# Redesigning a minibinder for a bacterial nitroreductase

The surface this binder covers is largely nonpolar, built from a short helix, neighbouring strands and proline-containing loops. It belongs to a bacterial deazaflavin-dependent oxidoreductase of the nitroreductase family. All structures and binding effects described here are computed, and none has been measured.

Target sequence: MAFPGWLARFNRRAIGLVARRFAGRLPPLAIVVHRGRRTGVEYATPVMAFATTDGYAIALTYGPDADWVQNVLVAGGCGLIRGGRWSETADARLVGVATAIGLLPPIVRPMTRANGVREVQVVDRAAGRPSGGERSSGDH

Starting binder, 66 residues: MSPEEREAAAPLRNLIRQLAIADELYESATSQYDKDIVLAMRVHVDYQLDALREEVKRILERRAQQ

Structure prediction before any mutation:
Amino acid sequence: MAFPGWLARFNRRAIGLVARRFAGRLPPLAIVVHRGRRTGVEYATPVMAFATTDGYAIALTYGPDADWVQNVLVAGGCGLIRGGRWSETADARLVGVATAIGLLPPIVRPMTRANGVREVQVVDRAAGRPSGGERSSGDH
Amino acid sequence: MSPEEREAAAPLRNLIRQLAIADELYESATSQYDKDIVLAMRVHVDYQLDALREEVKRILERRAQQ
């Protein structure tokens, strides 16, 4: 078999127990769940997501023009499956790697340079969405 | 070298370099936390290699039909 079943499952947009088991095994491995800007189709994209004080940092291997990056920016956030947990995220933004490199663990930085990463996708953990109208405590 | 081959060669070279870096980082890691991160990095690189291999296979199959 030329391709692993893991990749085929991601390409079919099927997110199930298989994706959660991989993401739950080895943080910082994660799945970004995002929605196409025009079609509304849900996609799952494997990434490495590193925890920050307020959320997560994801180095952009394919740069900012990748579809998943743009979908997350337009939506202002994404679903994130990491460490076997689902998190809602908000305040999605691109940060230049020179500014953002400190968000990545030191052991990751040589690989970040080898990837030629120039931007990092930064998201915050979403505040709970209260039905009573509580505002988020996002950074503005 | 064709534009398609040139376009694929840099990603492949970069992924191979990442494997070597991951192996070196694993040898130097002294904490279980760092070792777990490096293993995750290796898994992510393997995923990217499989995706690139599939893309190259599609390109080659298309050329073989011509």
């Amino acid at each position: 078999m030329a391709f692993p079943g893991w990749l085929a499952r991601f390409n079919r947009r099927a997110i199930g127990l298989v994706a959660r088991r991989f993401a739950g095994r080895l943080p910082p491995l994660a799945i970004v769940v995002h929605r196409g800007r025009r079609t509304g189709v849900e996609y799952a994209t494997p990434v490495m997501a590193f925890a920050t004080t307020d959320g997560y940092a994801i180095a952009l291997t394919y740069g900012p023009d990748a579809d998943w990056v743009q979908n997350v920016l337009v939506a202002g956030g994404c679903g994130l499956i990491r460490g076997g947990r689902w998190s809602e995220t908000a305040d999605a933004r691109l940060v230049g790697v020179a500014t953002a490199i400190g968000l990545l663990p030191p052991i990751v930085r040589p690989m970040t340079r080898a990837n030629g990463v120039r931007e990092v996708q930064v998201v915050d953990r979403a505040a709970g969405r209260p039905s009573g109208g509580e505002r988020s405590s996002g950074d503005h | 070298m064709s534009p398609e081959e040139r376009e694929a060669a840099a990603p492949l070279r970069n992924l191979i370099r990442q494997l070597a870096i991951a192996d070196e980082l694993y040898e130097s890691a002294t904490s279980q936390y760092d070792k777990d991160i490096v293993l995750a990095m290796r898994v992510h690189v393997d995923y990217q290699l499989d995706a690139l291999r599939e893309e190259v296979k599609r390109i080659l199959e298309r050329r073989a039909q011509q």

In the starting model, the binder's first helix places Q18, I21 and L25 against the target's helix at I107, M111 and N115. Its second helix runs from the target's I107 across P28 and L29 to the strand bearing P46, V47 and M48. Each mutant is made from the best design so far and compared with it.

## L25H and D36N

In which direction do L25H and D36N shift affinity? Downward; predicted affinity drops sharply, and the starting design stays.

The binder's L25, in the first helix, rests on the target's I107, while D36, in the second, has no consistent partner. The mutant cannot be placed reliably on the target. Polar histidine may suit an isoleucine neighbour poorly, but the two replacements are not separated.

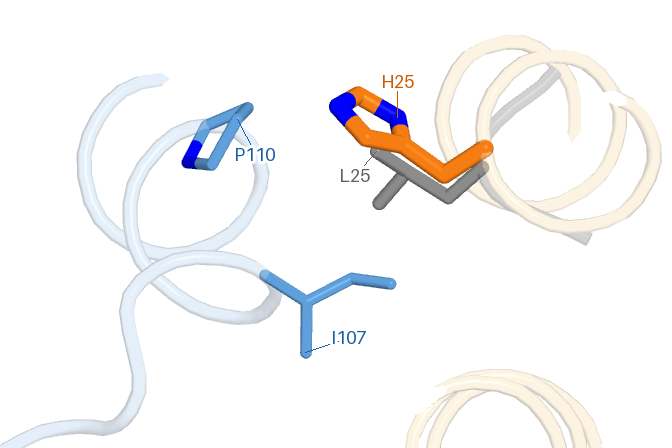
L25H on the earlier pose near target I107 and P110, with the old side chain gray, the new one orange and target residues blue. Here and below, any dashes link polar atoms that lie close in one sampled model; the text goes by what most predictions agree on, which may be fewer bonds.

## M41Q

What's the verdict on M41Q? Unfavourable, with weaker predicted binding, so it is dropped.

M41, in the binder's second helix, nestles among the target's M48, V108 and M111. With glutamine there, no dependable complex emerges. The side chains are similar in length, so the likely problem is a polar amide in greasy surroundings that offer little to hydrogen-bond with.

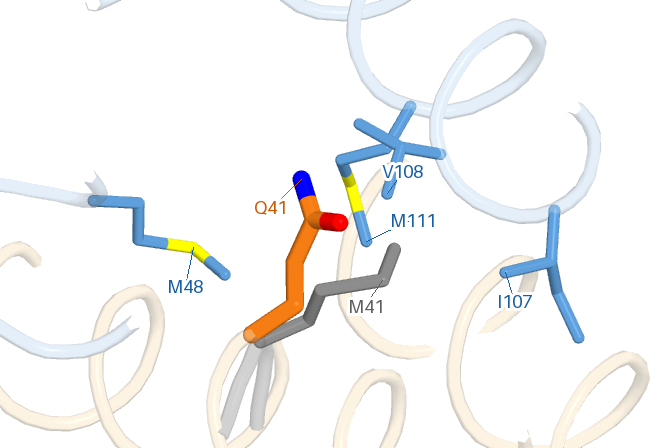
M41Q, overlaid on the earlier pose, with target M48, I107, V108 and M111.

## I21Y and Y47F

Would I21Y with Y47F leave the binder binding any differently? Yes, more weakly in the prediction, and neither is kept.

The binder's I21 touches the target's M111, and tyrosine there reaches P110 too. At binder position 47, phenylalanine keeps tyrosine's contact with the target's P46 and adds A19, R20 and A23. The pose moves, and the binder's Q48 gains a hydrogen bond to the target's Y62. These gains do not explain the decline; more contact need not mean a better fit.

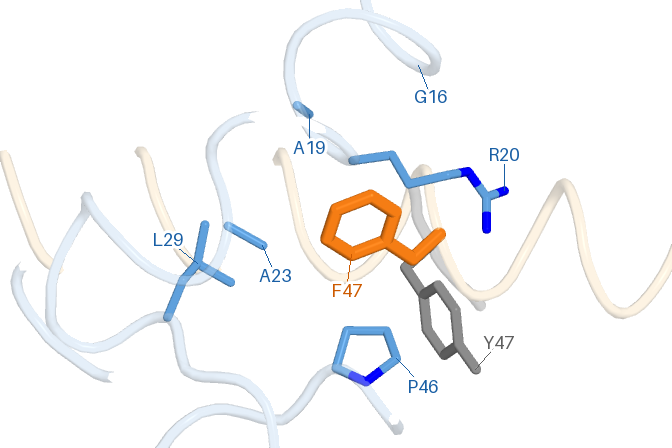
Y47F near target A19, R20, A23 and P46, with the old binder overlaid on the new pose.

## I37E and A51E

How would you characterise the effect of I37E and A51E? Very unfavourable: modelled binding suffers badly, and both are discarded.

In the binder's second helix, I37 lies against the target's P105 and I107, whereas A51 has no regular contact. The mutant finds no convincing position. Burying a charge against proline and isoleucine would plausibly be costly, though A51E may contribute.

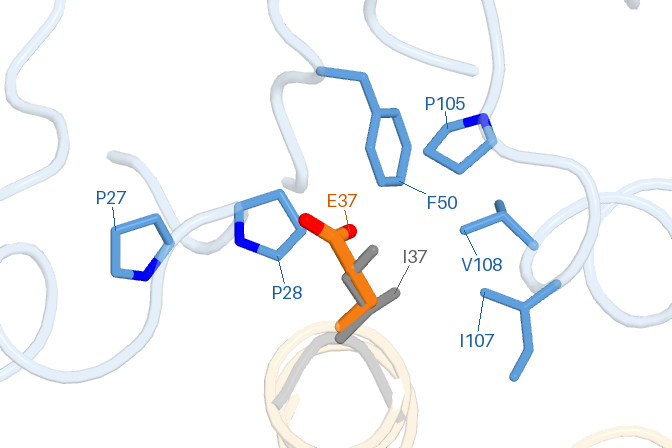
I37E, overlaid on the earlier pose, with target residues including P28, P105 and I107.

## D34S and V38T

Should you expect D34S and V38T to boost binding? No, expect a steep decline; the starting design remains.

The binder's D34 and V38, a helical turn apart, both press on the target's I107. The mutant's placement is uncertain. Serine shortens one side chain, and threonine trades a methyl group for a hydroxyl in the other, so either could weaken the cover over that isoleucine.

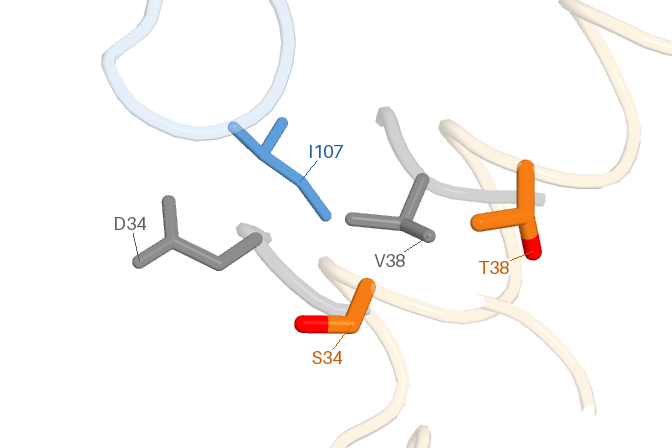
D34S and V38T beside target I107.

## Y47F

Which way does Y47F alone move affinity? Neither way; predicted affinity is about unchanged, and tyrosine stays.

The binder's ring still meets the target's P46 and, in a shifted pose, also A19. The hydroxyl seems dispensable at this stage. This suggests that the earlier decline with I21Y and Y47F comes from the bulkier residue at 21, alone or in combination.

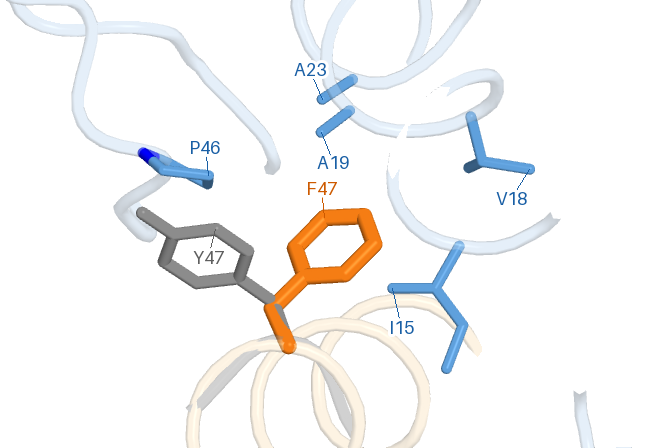
Y47F near target V18, A19 and P46, with the old binder overlaid on the new pose.

## H44Y

What's the verdict on H44Y? Favourable: predicted binding improves, and this mutant becomes the best design so far.

H44, in the binder's second helix, lies on the target's V47 and M48. As the pose adjusts, tyrosine retains both, extends to L29 and P46, and hydrogen-bonds to the backbone of P46. It probably suits this strand because its larger ring covers nonpolar surface while its hydroxyl can reach a polar backbone atom.

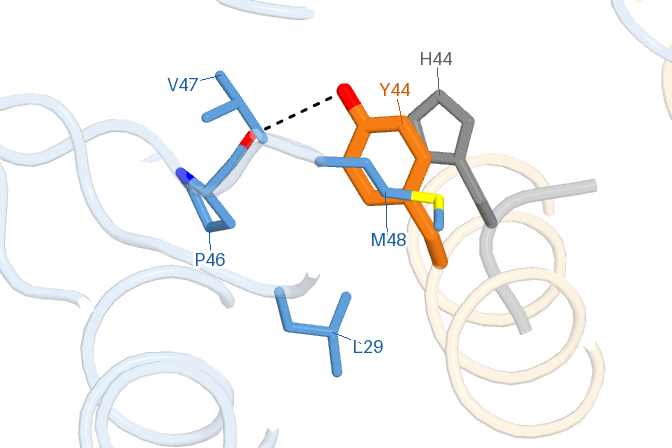
H44Y with target L29, P46, V47 and M48.

## L25F and I37F

Would L25F with I37F change how the binder binds? Yes, it is predicted to bind far more weakly, and both are rejected.

The binder's L25 now only grazes the target's I107, while I37 sits against P105 and I107. The mutant yields no trustworthy pose. Both replacements are hydrophobic, so shape is a plausible cause: one or both rigid rings may crowd this spot.

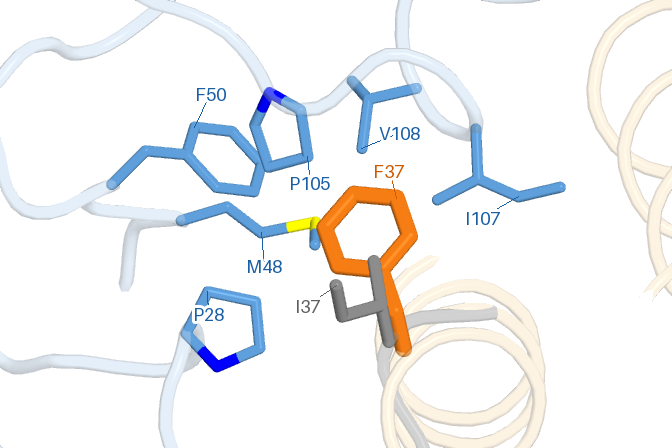
I37F, overlaid on the earlier pose, with target residues including F50, P105 and I107.

## Y44D and L52F

How would you describe the effect of Y44D and L52F? Strongly unfavourable: computed binding falls, so the H44Y design stands.

The binder's Y44 spans the target's L29, P46, V47 and M48, while L52, further along the helix, just brushes the target's F3. No clear binding mode remains. Short, charged aspartate is unlikely to replace tyrosine's packing or reach its backbone partner, although L52F could share the blame.

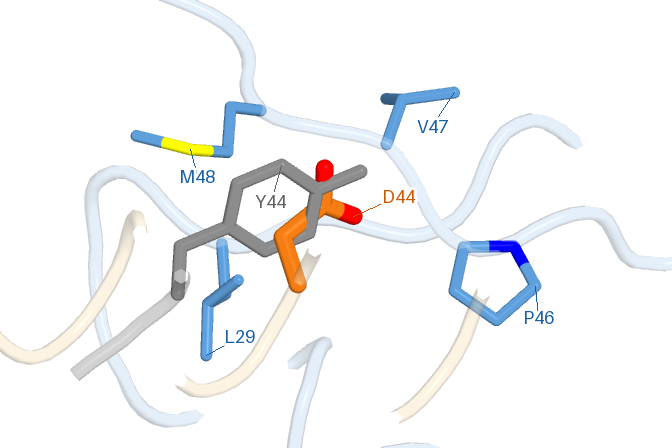
Y44D with target L29, P46, V47 and M48.

## D34T, I37V, D50L and L52I

Should you expect a boost from D34T, I37V, D50L and L52I? No, expect a large decline; none carries forward.

All lie in the binder's second helix. D34 meets the target's I107, I37 meets P105 and I107, L52 skims F3, and D50 has no stable partner. The mutant has no reliable pose. Valine could leave a gap that isoleucine fills, but no single cause can be isolated.

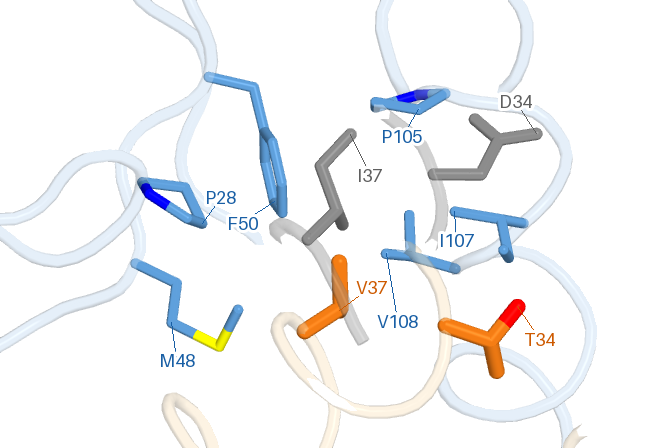
I37V and D34T with target residues including P105, I107 and V108.

## Y33E and V43A

In which direction do Y33E and V43A shift affinity? Upward; predicted affinity rises, and both join H44Y in the best design so far.

Binder position 33 has no steady contact before or after. V43 leans on the target's L29, a contact that alanine gives up, and the pose shifts. The smaller side chain may let the second helix settle better, but the contacts do not explain the gain, and neither replacement can claim it alone.

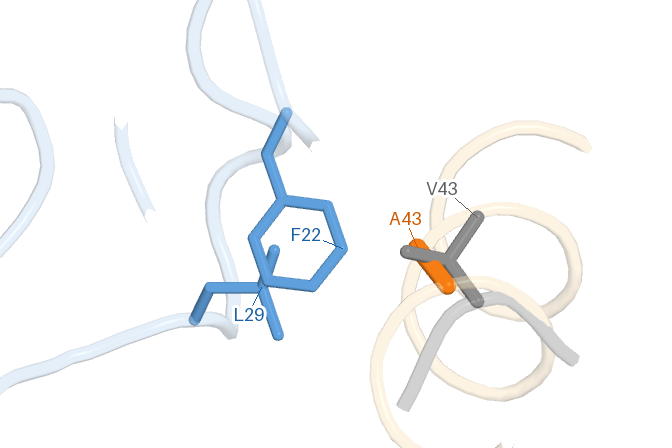
V43A near target F22 and L29.

## A29L and D46E

What's the verdict on A29L and D46E? Unfavourable, with much weaker predicted binding, so both are dropped.

A29, in the loop between the binder's helices, lightly touches the target's I107; D46, in the second helix, has no lasting contact. The mutant cannot be positioned with confidence. Leucine might crowd the loop, but these sparse contacts leave the cause open.

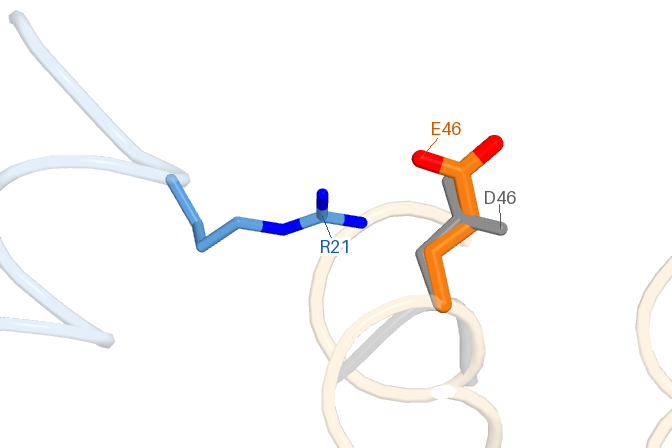
D46E, overlaid on the earlier pose, near target R21.

## N14S

Would N14S leave the binder binding any differently? No, essentially no differently in the model, and it is not adopted here.

N14, in the binder's first helix, has no consistent target partner, and serine only grazes the target's N115. Exchanging small polar residues at the rim probably changes little.

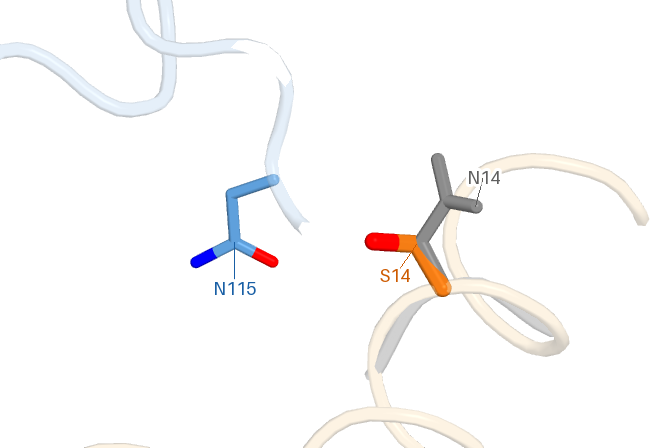
N14S near target N115, with the old binder overlaid on the new pose.

## P11A

How would you characterise the effect of P11A? Neutral: predicted binding is about unaltered, and the best design so far stands.

Neither residue makes steady contact from this position in the binder's first helix. Alanine generally suits a helix better than proline, but that brings no evident gain here.

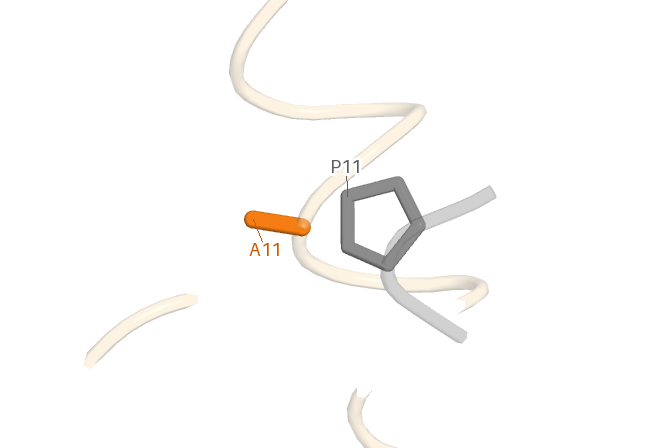
P11A, with no target residue close enough to be drawn.

## L15Q, L25K, M41S and E54A

Should you expect L15Q, L25K, M41S and E54A to strengthen binding? No, expect a severe decline; the set is discarded.

The binder's L15 skims the target's Y62, L25 rests on I107 and P110, and M41 fits among M48, V108 and M111. Binder E54 has no regular partner. No credible pose survives. Losing hydrophobic packing is a likely cause, consistent with M41Q, though the individual effects are unknown.

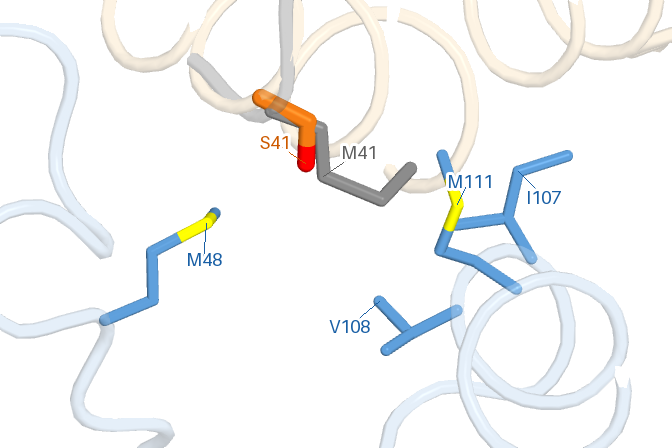
M41S, overlaid on the earlier pose, with target M48, I107, V108 and M111.

## A22V

Which way does A22V move affinity? Neither way; predicted affinity stays about level, and the design is left as it is.

At this position in the binder's first helix, alanine and valine both make only glancing contact with the target's M111. The extra bulk appears tolerated without adding useful packing.

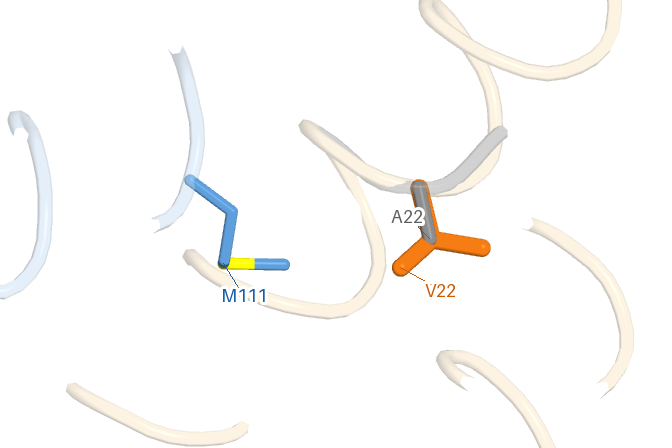
A22V near target M111, with the old binder overlaid on the new pose.

## P11A, N14S, A22V and S28A

What's the verdict on P11A, N14S, A22V and S28A together? Favourable: predicted binding improves, and all four are kept.

All sit in the binder's first helix. A11 now brushes the target's W6, S14 has no steady partner, V22 still grazes M111, and A28 loses serine's faint contact with I107. The pose shifts: the binder's Y47 gains the target's L7, F10 and F22, while binder M41 loses V108.

That repositioning may underlie the gain. The first three replacements are each neutral alone, but S28A is never tested alone, so the cause could be S28A or the combination.

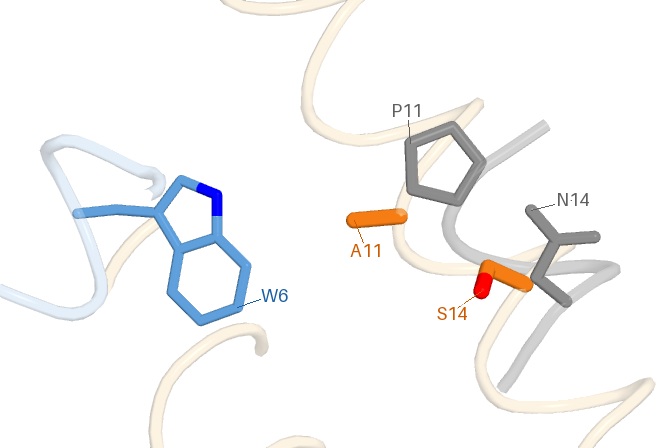
P11A and N14S near target W6.

## The resulting design

The best design overall carries P11A, N14S, A22V, S28A, Y33E, V43A and H44Y. It is predicted to bind far better than the starting design, with a confidently modelled interface.

Final sequence: MSPEEREAAAALRSLIRQLAIVDELYEAATSQEDKDIVLAMRAYVDYQLDALREEVKRILERRAQQ

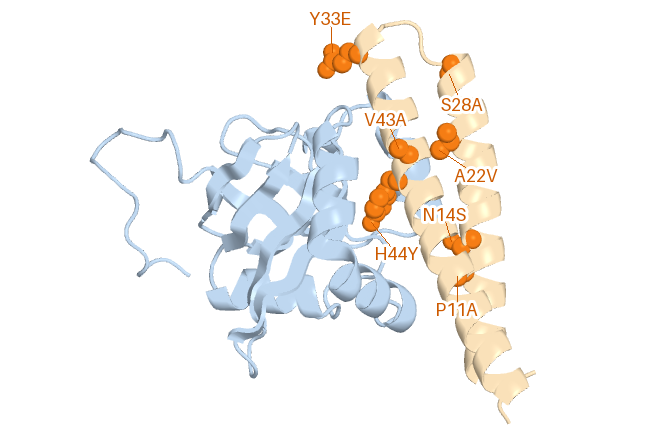
The final complex, with the target pale blue, the binder pale orange and side chains that differ from the start as orange spheres.

## What this target wants

The predictions favour a hydrophobic core of well-matched shapes. The binder's L25, I37 and V38, together with D34, surround the target's I107; binder I21 covers M111, and M41 bridges M48 and M111. Methionine at 41 and tyrosine at 44 have the clearest support, the tyrosine combining strand packing with a backbone hydrogen bond.

An aromatic ring also suits binder position 47, where the final tyrosine meets the target's L7, F10, V18, F22 and P46 and hydrogen-bonds to N11. Polar links lie around the core, with binder Q48 bonding to target Y62 and binder E55 forming a salt bridge with target R9, though neither is tested directly. The binder's R58 remains close to the like-charged R9.

The predictions disfavour polar residues at binder position 41. Less certainly, since these replacements come in groups, they disfavour polar or charged residues at 25, 37 and 38, aspartate at 44, smaller side chains at 34 and 37, and large rings at 21, 25 and 37. Small residues at 28 and 43 feature in improved designs, so every proposed contact is worth weighing against how the whole binder sits.